# Recognition of DinB by a Designed Minibinder

The target, damage-inducible protein DinB from unclassified Acidobacteriota: MLGKEDLGRLLDYTIWANHRVMRVAATLDPEDFKRDLRSSHGGVRGTLTHIMGAEWIWLERFKGVSPTRGLDESEFPDVVALRDRWTLIEQHRADWFRSLREADASATIAFRTLAGTAFEAPLWELLQHVANHGSYHRGQVVALMRQLGARTASTDMMLWDRERRARTEGQG

The starting design, a minibinder of 65 residues: DDSDFDDDDELDDLAQEFIKELQEAAKKNGSLTMDELYELMREFAKENDIDYGEFYNFFFHNYMI

Here is the predicted structure of the unmutated complex.
């Protein structure tokens, strides 16, 4: 079981990792960003859109609304458009998360999948899924970007934690 | 060329079939817990002679949205 503080760290890591892969994606030729590489979600743009779309869908579900469609990659002609939308989603999630009480982490969330199937699960399990889903697909994005010749950056959680500790200690 | 069949096409078809089973189970019980999902998935994998771990990974990351 993960408490609010643990969940907060997972979400902070997720944001940091998202923006590191987007920074690399911004170095791609614009056509390579959009290219269908025949991955499960197309290519770089498609896979990033899938990660962002899942984050948005889950945030809506936590607020009691179950979307029936995900985000379409054609809405995001470049990395700037994708990053701007993702930053807005992350801001809304941060506002929602700030309002949670400690006990809310164990609260049962009822939701429907895009296919319409009704489920219920504890909030902490679902937020853990959001973080893990992002890490899983970021691995795909890094592999795709390497195939396109991009110089990739690490999204290792221990790197994030080291940078976080250094920033906190410097602020004293 | 890339139009040839591969395991992802088969797993997509199986995932669509599994969604139908989940919907029927959810209708009977009102909703599903994660434990019920896992049990149904183990049964489905066995019935369809597919590796549970492979199907779990494919389904969970592509269809549990």
């Amino acid at each position: 079981m993960l408490g609010k503080e643990d969940l907060g760290r997972l979400l902070d890591y997720t944001i940091w990792a998202n923006h590191r892969v987007m920074r690399v994606a911004a170095t791609l030729d614009p056509e390579d960003f959009k290219r269908d590489l025949r991955s499960s979600h197309g290519g770089v743009r498609g896979t990033l859109t899938h990660i962002m779309g899942a984050e948005w869908i889950w945030l809506e579900r936590f607020k009691g609304v179950s979307p029936t469609r995900g985000l379409d990659e054609s809405e995001f002609p470049d990395v700037v458009a994708l990053r701007d939308r993702w930053t807005l989603i992350e801001q809304h999630r941060a506002d929602w998360f700030r309002s949670l009480r400690e006990a809310d982490a164990s609260a049962t969330i009822a939701f429907r999948t895009l296919a319409g199937t009704a489920f219920e699960a504890p909030l902490w399990e679902l937020l853990q899924h959001v973080a893990n889903h992002g890490s899983y697909h970021r691995g795909q994005v890094v592999a795709l970007m390497r195939q396109l010749g991009a110089r990739t950056a690490s999204t290792d959680m221990m790197l994030w934690d080291r940078e976080r500790r250094a920033r906190t200690e410097g602020q004293g | 060329d890339d139009s040839d069949f591969d395991d992802d096409d088969e797993l997509d078809d199986l995932a669509q079939e599994f969604i139908k089973e989940l919907q029927e189970a959810a209708k009977k019980n009102g909703s599903l817990t994660m434990d019920e999902l896992y049990e149904l998935m183990r049964e489905f994998a066995k019935e369809n002679d597919i590796d549970y771990g492979e199907f779990y990974n494919f389904f969970f990351h592509n269809y549990m949205i």

All structures and binding outcomes described here were computed, and none came from measurement.

## The site

The site on DinB combined a helical surface, including His50, Ala54, Ile57, Trp58, Arg61, His129 and His133, with a stretch of strand and loop running from Phe111 to Glu120. In the starting design, binder Leu32 formed backbone hydrogen bonds with target Ala118 and Glu120, while binder Leu32, Leu37 and Met64 gathered around target Phe119. The binder's third helix brought Phe60 and His61 to the helical surface, and its last residue, Ile65, lay between that surface and target Leu114.

Each trial altered the running best, initially the starting design, and was compared with it.

## Trial 1: Ser31Pro and Ile65Gln

Ser31Pro and Ile65Gln together were predicted to be neutral. In the binder's loop, Pro31 kept serine's contacts with target Ala118 and Phe119 and added Glu120. Binder Gln65 gained a hydrogen bond to target His50 but gave up isoleucine's packing against Ala54, Ile57, Leu114 and His133. A gain may have offset a loss, and the starting design remained the running best.

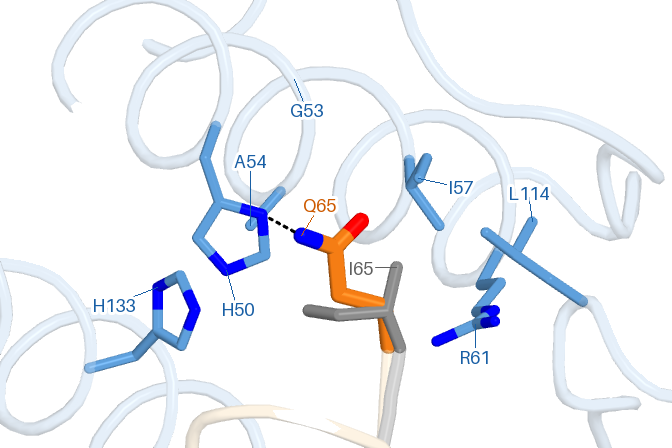
Ile65Gln beside target His50, Ala54, Ile57 and Leu114, with the old side chain gray, the new one orange and target residues blue. Dashes in these pictures mark polar contacts in a single prediction; the discussion ignores those that don't recur across predictions.

## Trial 2: Leu37Trp and His61Tyr

Leu37Trp with His61Tyr gave a poorer predicted binder. Leu37, in the binder's second helix, had rested against target Phe119, and binder His61 against target His133 and Tyr136. The larger rings may have been hard to accommodate, but the variant could not be placed reliably, so its contacts offered no explanation. Neither change was kept.

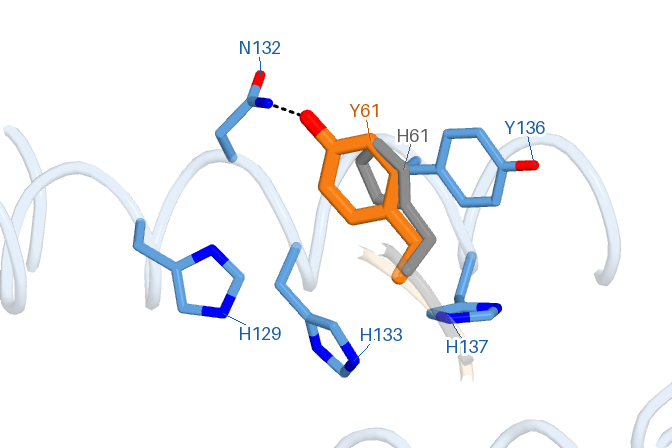
His61Tyr with target His133, Tyr136 and His137.

## Trial 3: Ser31Pro

With Ser31Pro alone, computed binding went up. Proline again extended the loop's contacts to target Glu120, and binder Gln23 gained packing against target Thr117. Proline restricts backbone rotation, so it may have steadied the neighboring Leu32 for pairing with the target strand. The result also suggested that Ile65Gln had cancelled this benefit in trial 1. Ser31Pro was carried forward.

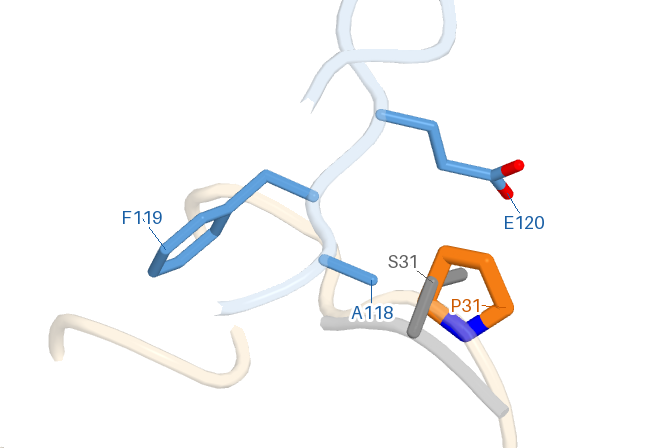
Ser31Pro with target Ala118, Phe119 and Glu120.

## Trial 4: Met64Trp and Ile65His

The modelled interaction got weaker with Met64Trp and Ile65His. Binder Trp64 retained the contact with target Phe119 and also reached Thr113. Binder His65 preserved the backbone hydrogen bonds to target Arg61 and Leu114, but of isoleucine's packing partners only Leu114 remained. Lost contact with the target helices was a plausible cause, although the changes were not separated. Both were dropped.

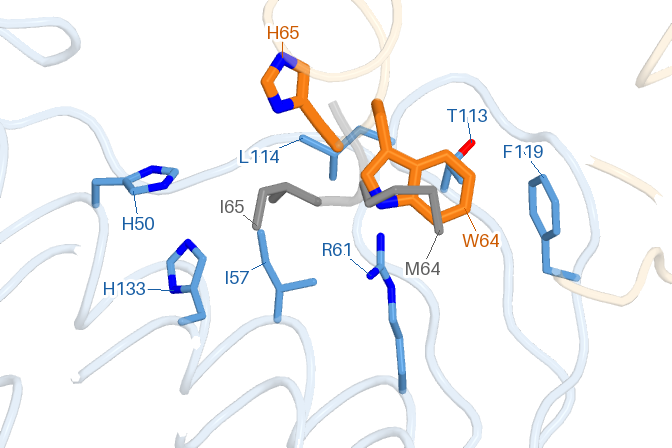
Met64Trp and Ile65His with target Ile57, Arg61, Thr113, Leu114 and Phe119.

## Trial 5: Ala26Glu and Leu37Pro

Ala26Glu and Leu37Pro were predicted to be strongly deleterious. Binder Ala26 had only grazed target Ala118, whereas Leu37 had leaned on target Phe119. No dependable arrangement emerged for the variant, which was discarded. Proline lacks the amide hydrogen needed within a helix and may have disrupted the binder's second helix, though the glutamate could also have contributed.

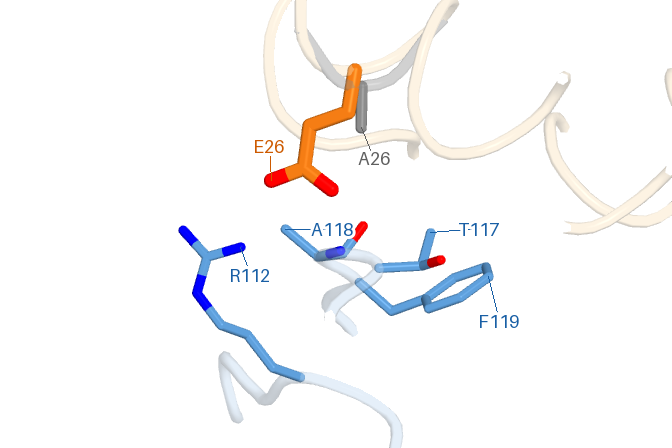
Ala26Glu laid onto the earlier design's pose, with target Arg112, Thr117, Ala118 and Phe119.

## Trial 6: Ala26Ser and Ile65Ser

After Ala26Ser and Ile65Ser, computed binding went down. Binder Ser26 stayed at the margin, lightly brushing target Thr117 and Ala118. Binder Ser65 formed a hydrogen bond to target His50, but lost isoleucine's packing and its backbone bond to target Leu114. As with glutamine, a polar contact seemed poor compensation for nonpolar packing. The running best was unchanged.

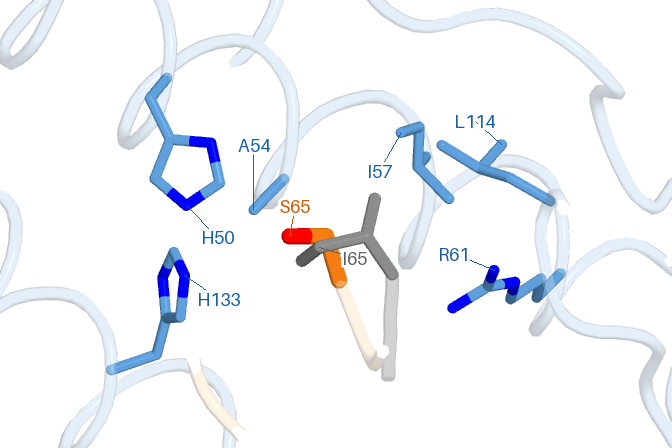
Ile65Ser with target His50, Ala54, Ile57 and Leu114.

## Trial 7: Phe59Tyr and Ile65Val

Phe59Tyr with Ile65Val gave a far better predicted binder. Binder Phe59 had made no consistent contact, and Tyr59 just reached target Thr113 and Phe119. Val65 covered less of the target than isoleucine had, resting on Ala54 and Leu114, and its backbone hydrogen bonds moved from target Arg61 and Leu114 to Trp58 and His129. Meanwhile, binder Met64 gained a backbone bond to target Arg61 and packing against Phe111.

The shorter, still nonpolar valine may have let the end of the chain settle differently, but its share of the gain could not be separated from the tyrosine's. Both changes entered the running best.

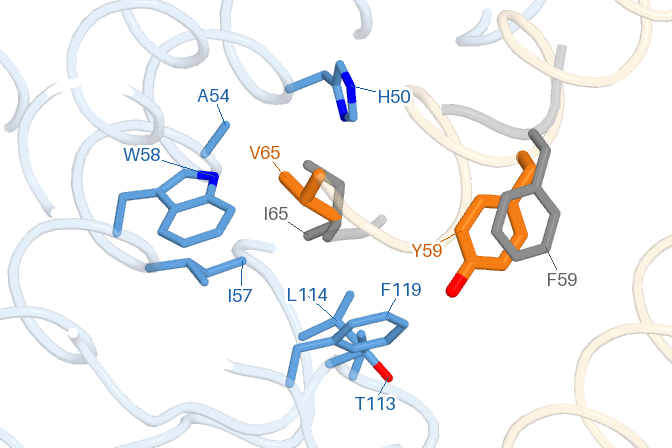
Phe59Tyr and Ile65Val with target Ala54, Trp58, Thr113, Leu114 and Phe119.

## Trial 8: Val65Gln

The predicted effect of Val65Gln was negative. Glutamine made hydrogen bonds to target His50 and, through its backbone, Arg61, but valine's packing against Ala54 and Leu114 disappeared. Binder Met64 lost its own bond to target Arg61, and binder Ile19 parted from target Ala115. This single change supported the inference that the terminal position suited a compact nonpolar side chain. Valine stayed.

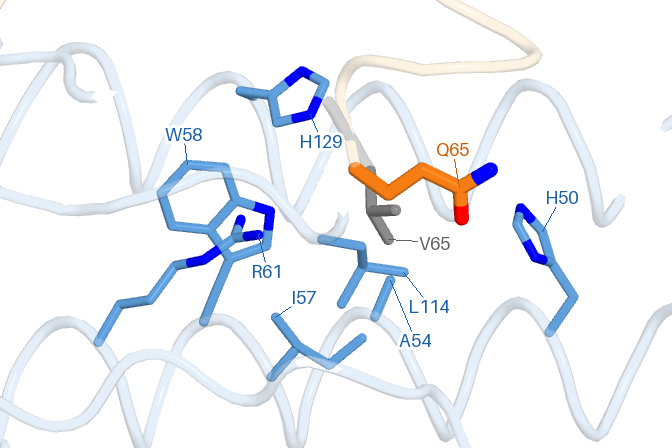
Val65Gln with target His50, Ala54, Arg61 and Leu114.

## Trial 9: His61Met

His61Met left computed binding about level. Binder His61 by then contacted only target Tyr136; methionine kept that contact, added His133, and formed backbone hydrogen bonds to target His50, His133 and His137. Further contacts appeared elsewhere, but binder Met64 lost its bond to target Arg61, and binder Ile19 and Val65 lost contact with target Ala115 and Leu114, respectively. The exchange apparently brought no net benefit, and it was not retained.

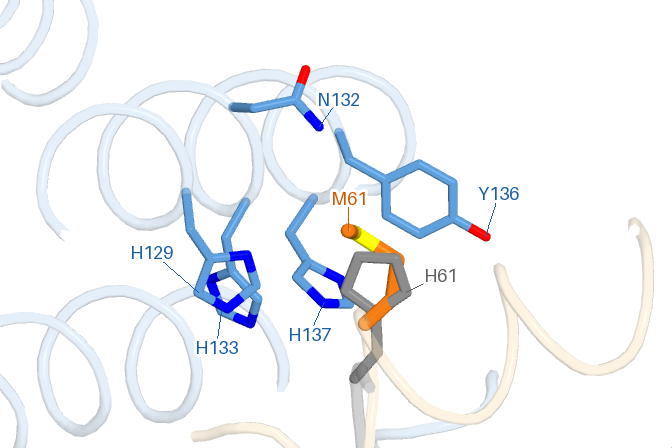
His61Met with target His133, Tyr136 and His137.

## Trial 10: Phe5Tyr and His61Asn

The modelled interaction got stronger with Phe5Tyr and His61Asn. In the binder's first helix, Phe5 had lacked a regular partner, whereas tyrosine, with its added hydroxyl, formed a hydrogen bond to target Arg38. Binder Asn61 gave up histidine's contact with target Tyr136 and merely skimmed His41 and His50, while binder Val65 gained packing against target Ile57. The new hydrogen bond was a possible explanation, but neither change was tested alone. Both were carried forward.

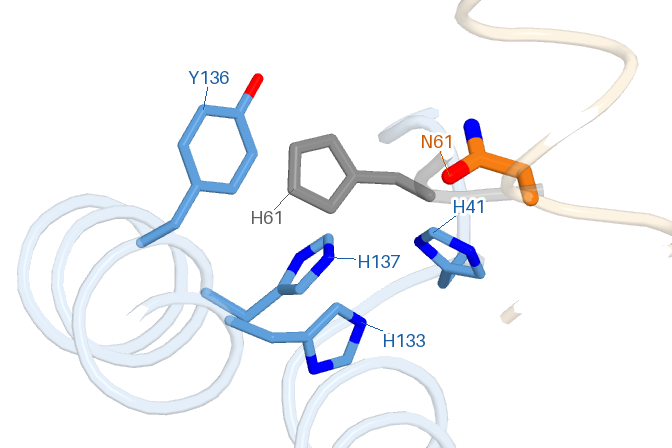
His61Asn with target His41, His133 and Tyr136.

## Trial 11: Leu37Val and Tyr63Arg

Leu37Val and Tyr63Arg sent computed binding sharply down. Binder Val37 still met target Phe119. Binder Tyr63, however, had paired its backbone with target Leu114 and lain against Ala115, and arginine replaced this with a glancing contact to His41. The binder shifted, its Ile19, Leu22 and Leu32 losing their packing against target Ala115, Thr117 and Phe119. A loosened hold on this stretch probably mattered, and neither change was kept.

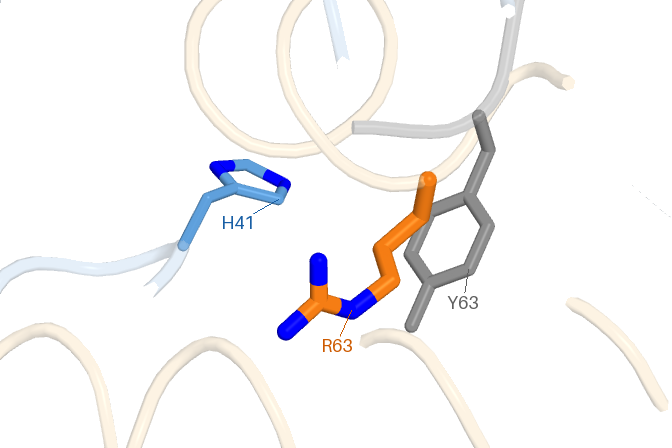
Tyr63Arg near target His41, with the old binder laid onto the new pose.

## Trial 12: Asp8Phe and Val65Gln

The variant bearing Asp8Phe and Val65Gln was a much poorer predicted binder. Neither residue at binder position 8 engaged the target consistently. Gln65 again traded nonpolar packing for a hydrogen bond to target His50, and binder Tyr63 lost its hold on target Leu114 and Ala115. The drop exceeded that in trial 8, which could have reflected either Asp8Phe or the different running best. The variant was set aside.

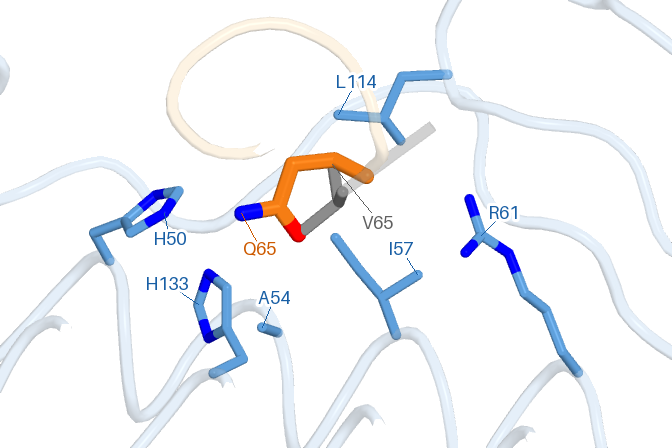
Val65Gln with target His50, Ala54, Ile57 and Arg61.

## Trial 13: Met34Pro and Val65Ser

Met34Pro with Val65Ser had a large negative predicted effect. Binder residue 34 exchanged target Phe119 for Ala121. Binder Ser65 formed a hydrogen bond to target His133 but lacked valine's packing against Ala54, Ile57 and Leu114. Either loss of nonpolar contact could have been costly, as could a proline in the second helix. Both changes were dropped.

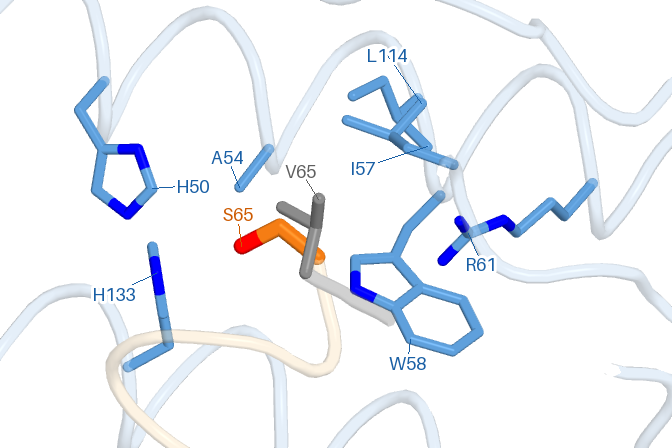
Val65Ser with target Ala54, Ile57, Leu114 and His133.

## Trial 14: Tyr59Asn and Asn61Leu

Tyr59Asn and Asn61Leu made the modelled interaction far weaker. Both original residues, in the binder's third helix, had touched the target only lightly, and the variant's placement was too uncertain to interpret. The contacts therefore did not explain the loss. The running best stood.

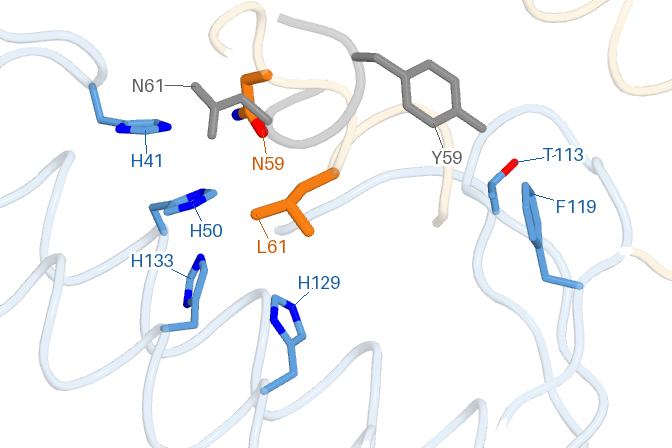
Tyr59Asn and Asn61Leu laid onto the earlier design's pose, with target His41, His50, Thr113 and Phe119.

## Trial 15: Met64Phe and Val65Tyr

Together, Met64Phe and Val65Tyr were predicted to be highly deleterious. Binder Phe64 kept methionine's packing against target Trp58, Phe111, Thr113 and Phe119 and added His129, while binder Tyr65 reached target His50 in place of Ala54. Elsewhere, binder Ile19 and Leu22 lost their packing, and Tyr63 its backbone bond to target Leu114. The bulky rings may have fitted locally at the expense of the rest of the interface. Neither was retained.

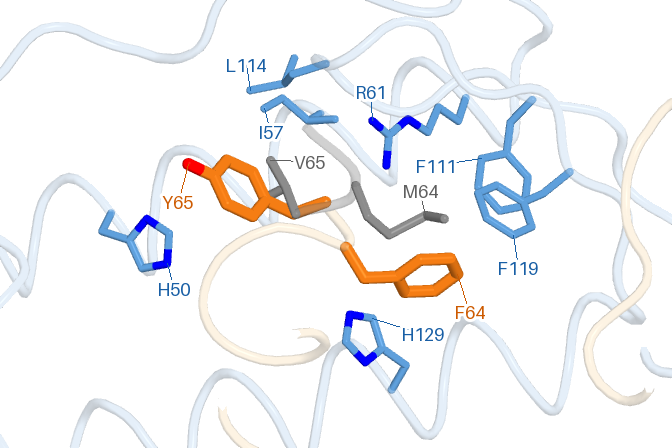
Met64Phe and Val65Tyr with target His50, Ile57, Phe111, Leu114 and Phe119.

## Trial 16: Pro31Ser and Tyr63Asn

Computed binding went down steeply with Pro31Ser and Tyr63Asn. The restored serine lost proline's contact with target Glu120, and binder Asn63 maintained none of tyrosine's interactions with target Leu114 and Ala115. Its neighbor Met64 also lost contact with target Trp58 and Arg61. Undoing the gain of trial 3 probably contributed, with Tyr63Asn possibly adding to the cost. The pair was discarded.

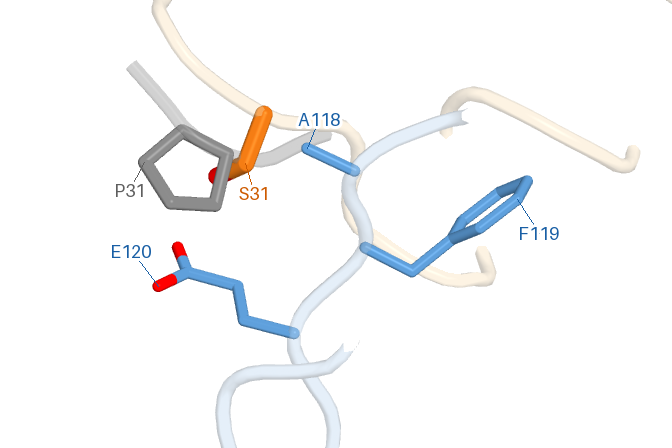
Pro31Ser with target Ala118, Phe119 and Glu120.

## Trial 17: Tyr5Thr and Gln23Ile

Tyr5Thr and Gln23Ile produced a far poorer predicted binder. The short Thr5 did not reproduce tyrosine's hydrogen bond to target Arg38. Binder Ile23 still lay against target Thr117, but could not make glutamine's hydrogen bonds to that residue and the Ala115 backbone. Binder Tyr63 also came away from the target loop. The first helix's polar contacts thus appeared valuable, although their separate contributions were unresolved. Tyr5 and Gln23 stayed.

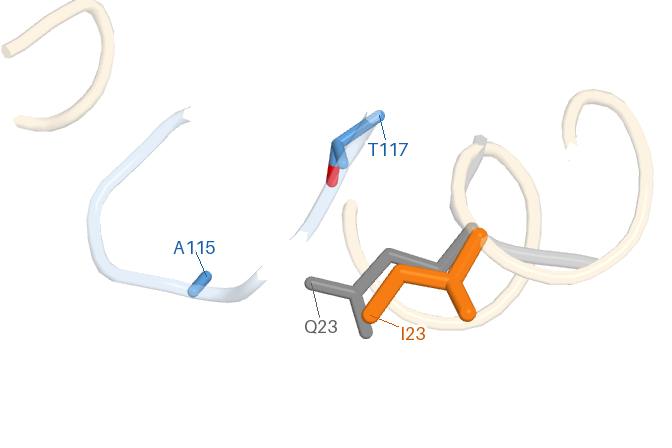
Gln23Ile near target Ala115 and Thr117, with the old binder laid onto the new pose.

## Trial 18: Met34Tyr and Leu37Arg

For Met34Tyr with Leu37Arg, the predicted effect was negative. Both binder positions still contacted target Phe119, and Tyr34 also reached Phe111 and Leu126. Binder Phe60 gained packing against target His129, His133 and Tyr136, but binder Ile19, Leu22 and Tyr63 lost contacts with target Ala115, Thr117 and Leu114. The added packing apparently did not repay those losses, and the running best was unchanged.

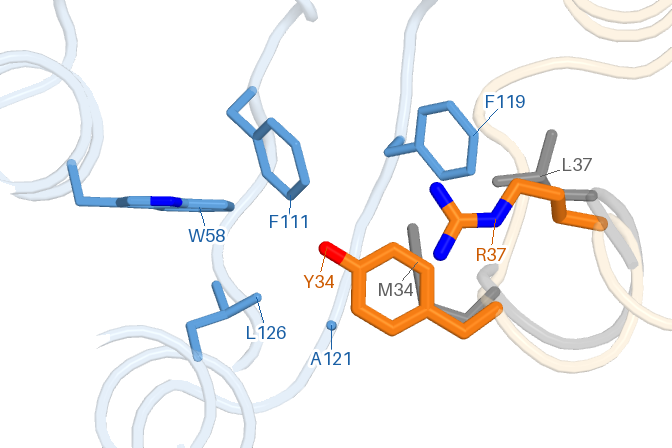
Met34Tyr and Leu37Arg with target Phe111, Phe119 and Leu126.

## Trial 19: Phe60Met

Phe60Met was predicted to be neutral. Although binder Phe60 had met target His129 in the starting design, it had no lasting contact in the running best, and methionine made none either. Exchanging nonpolar side chains outside the interface presumably mattered little. The change was not adopted.

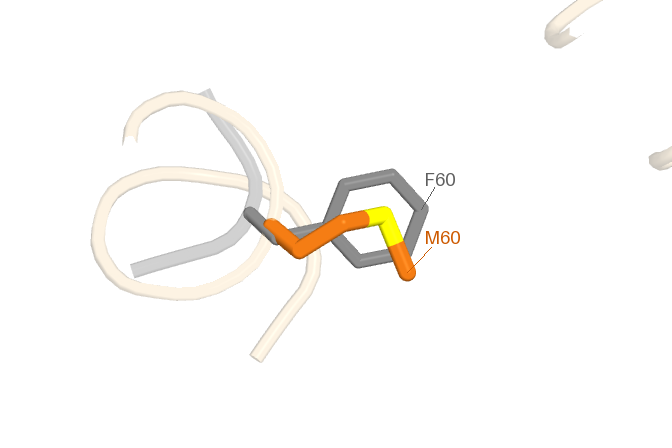
Phe60Met, with no target residue close enough to be drawn.

## The final design

The overall best was the design from trial 10: DDSDYDDDDELDDLAQEFIKELQEAAKKNGPLTMDELYELMREFAKENDIDYGEFYNFYFNNYMV

It carried Phe5Tyr, Ser31Pro, Phe59Tyr, His61Asn and Ile65Val. It was a far better predicted binder than the starting design, and its interface was modelled with confidence.

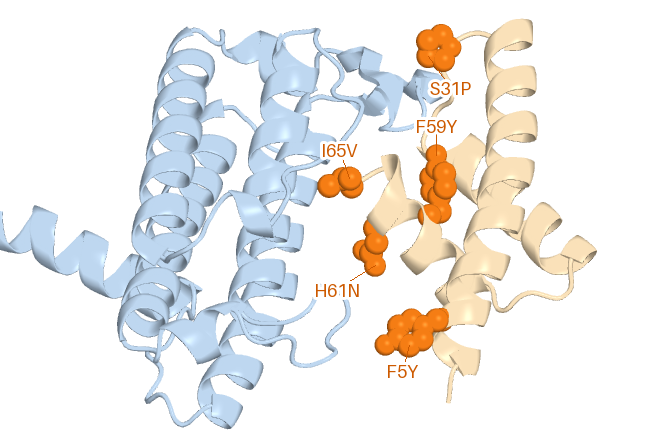
The final complex, with the target pale blue, the binder pale orange and side chains that differ from the start as orange spheres.

## What the predictions favored

The predictions favored a close hold on the target stretch from Phe111 to Glu120. Proline suited binder position 31, beside the backbone pairing of Leu32, and the binder's nonpolar Leu32, Met34, Leu37 and Met64 surrounded target Phe119. Binder Ile19, Leu22 and Tyr63 held target Ala115, Thr117 and Leu114, contacts that were repeatedly lost in poorer predicted binders.

At the binder's end, the preferred combination was a flexible methionine at 64 and a compact, branched nonpolar residue at 65, facing target Ala54, Ile57 and Leu114. Valine, introduced alongside Tyr59, fared best there. Side-chain hydrogen bonds were favored along the first helix, from binder Tyr5 to target Arg38 and from binder Gln23 to target Ala115 and Thr117, though that evidence came from paired changes. Binder positions 60 and 61 each tolerated methionine.

The predictions argued against polar residues at position 65, even when they formed a new hydrogen bond. Less directly, paired changes warned against large rings at 64 and 65, proline in the second helix, and replacing Leu37 or Tyr63. Extra contacts with the target helices brought no predicted benefit when they came with a looser hold on the target loop at Leu114 and Ala115.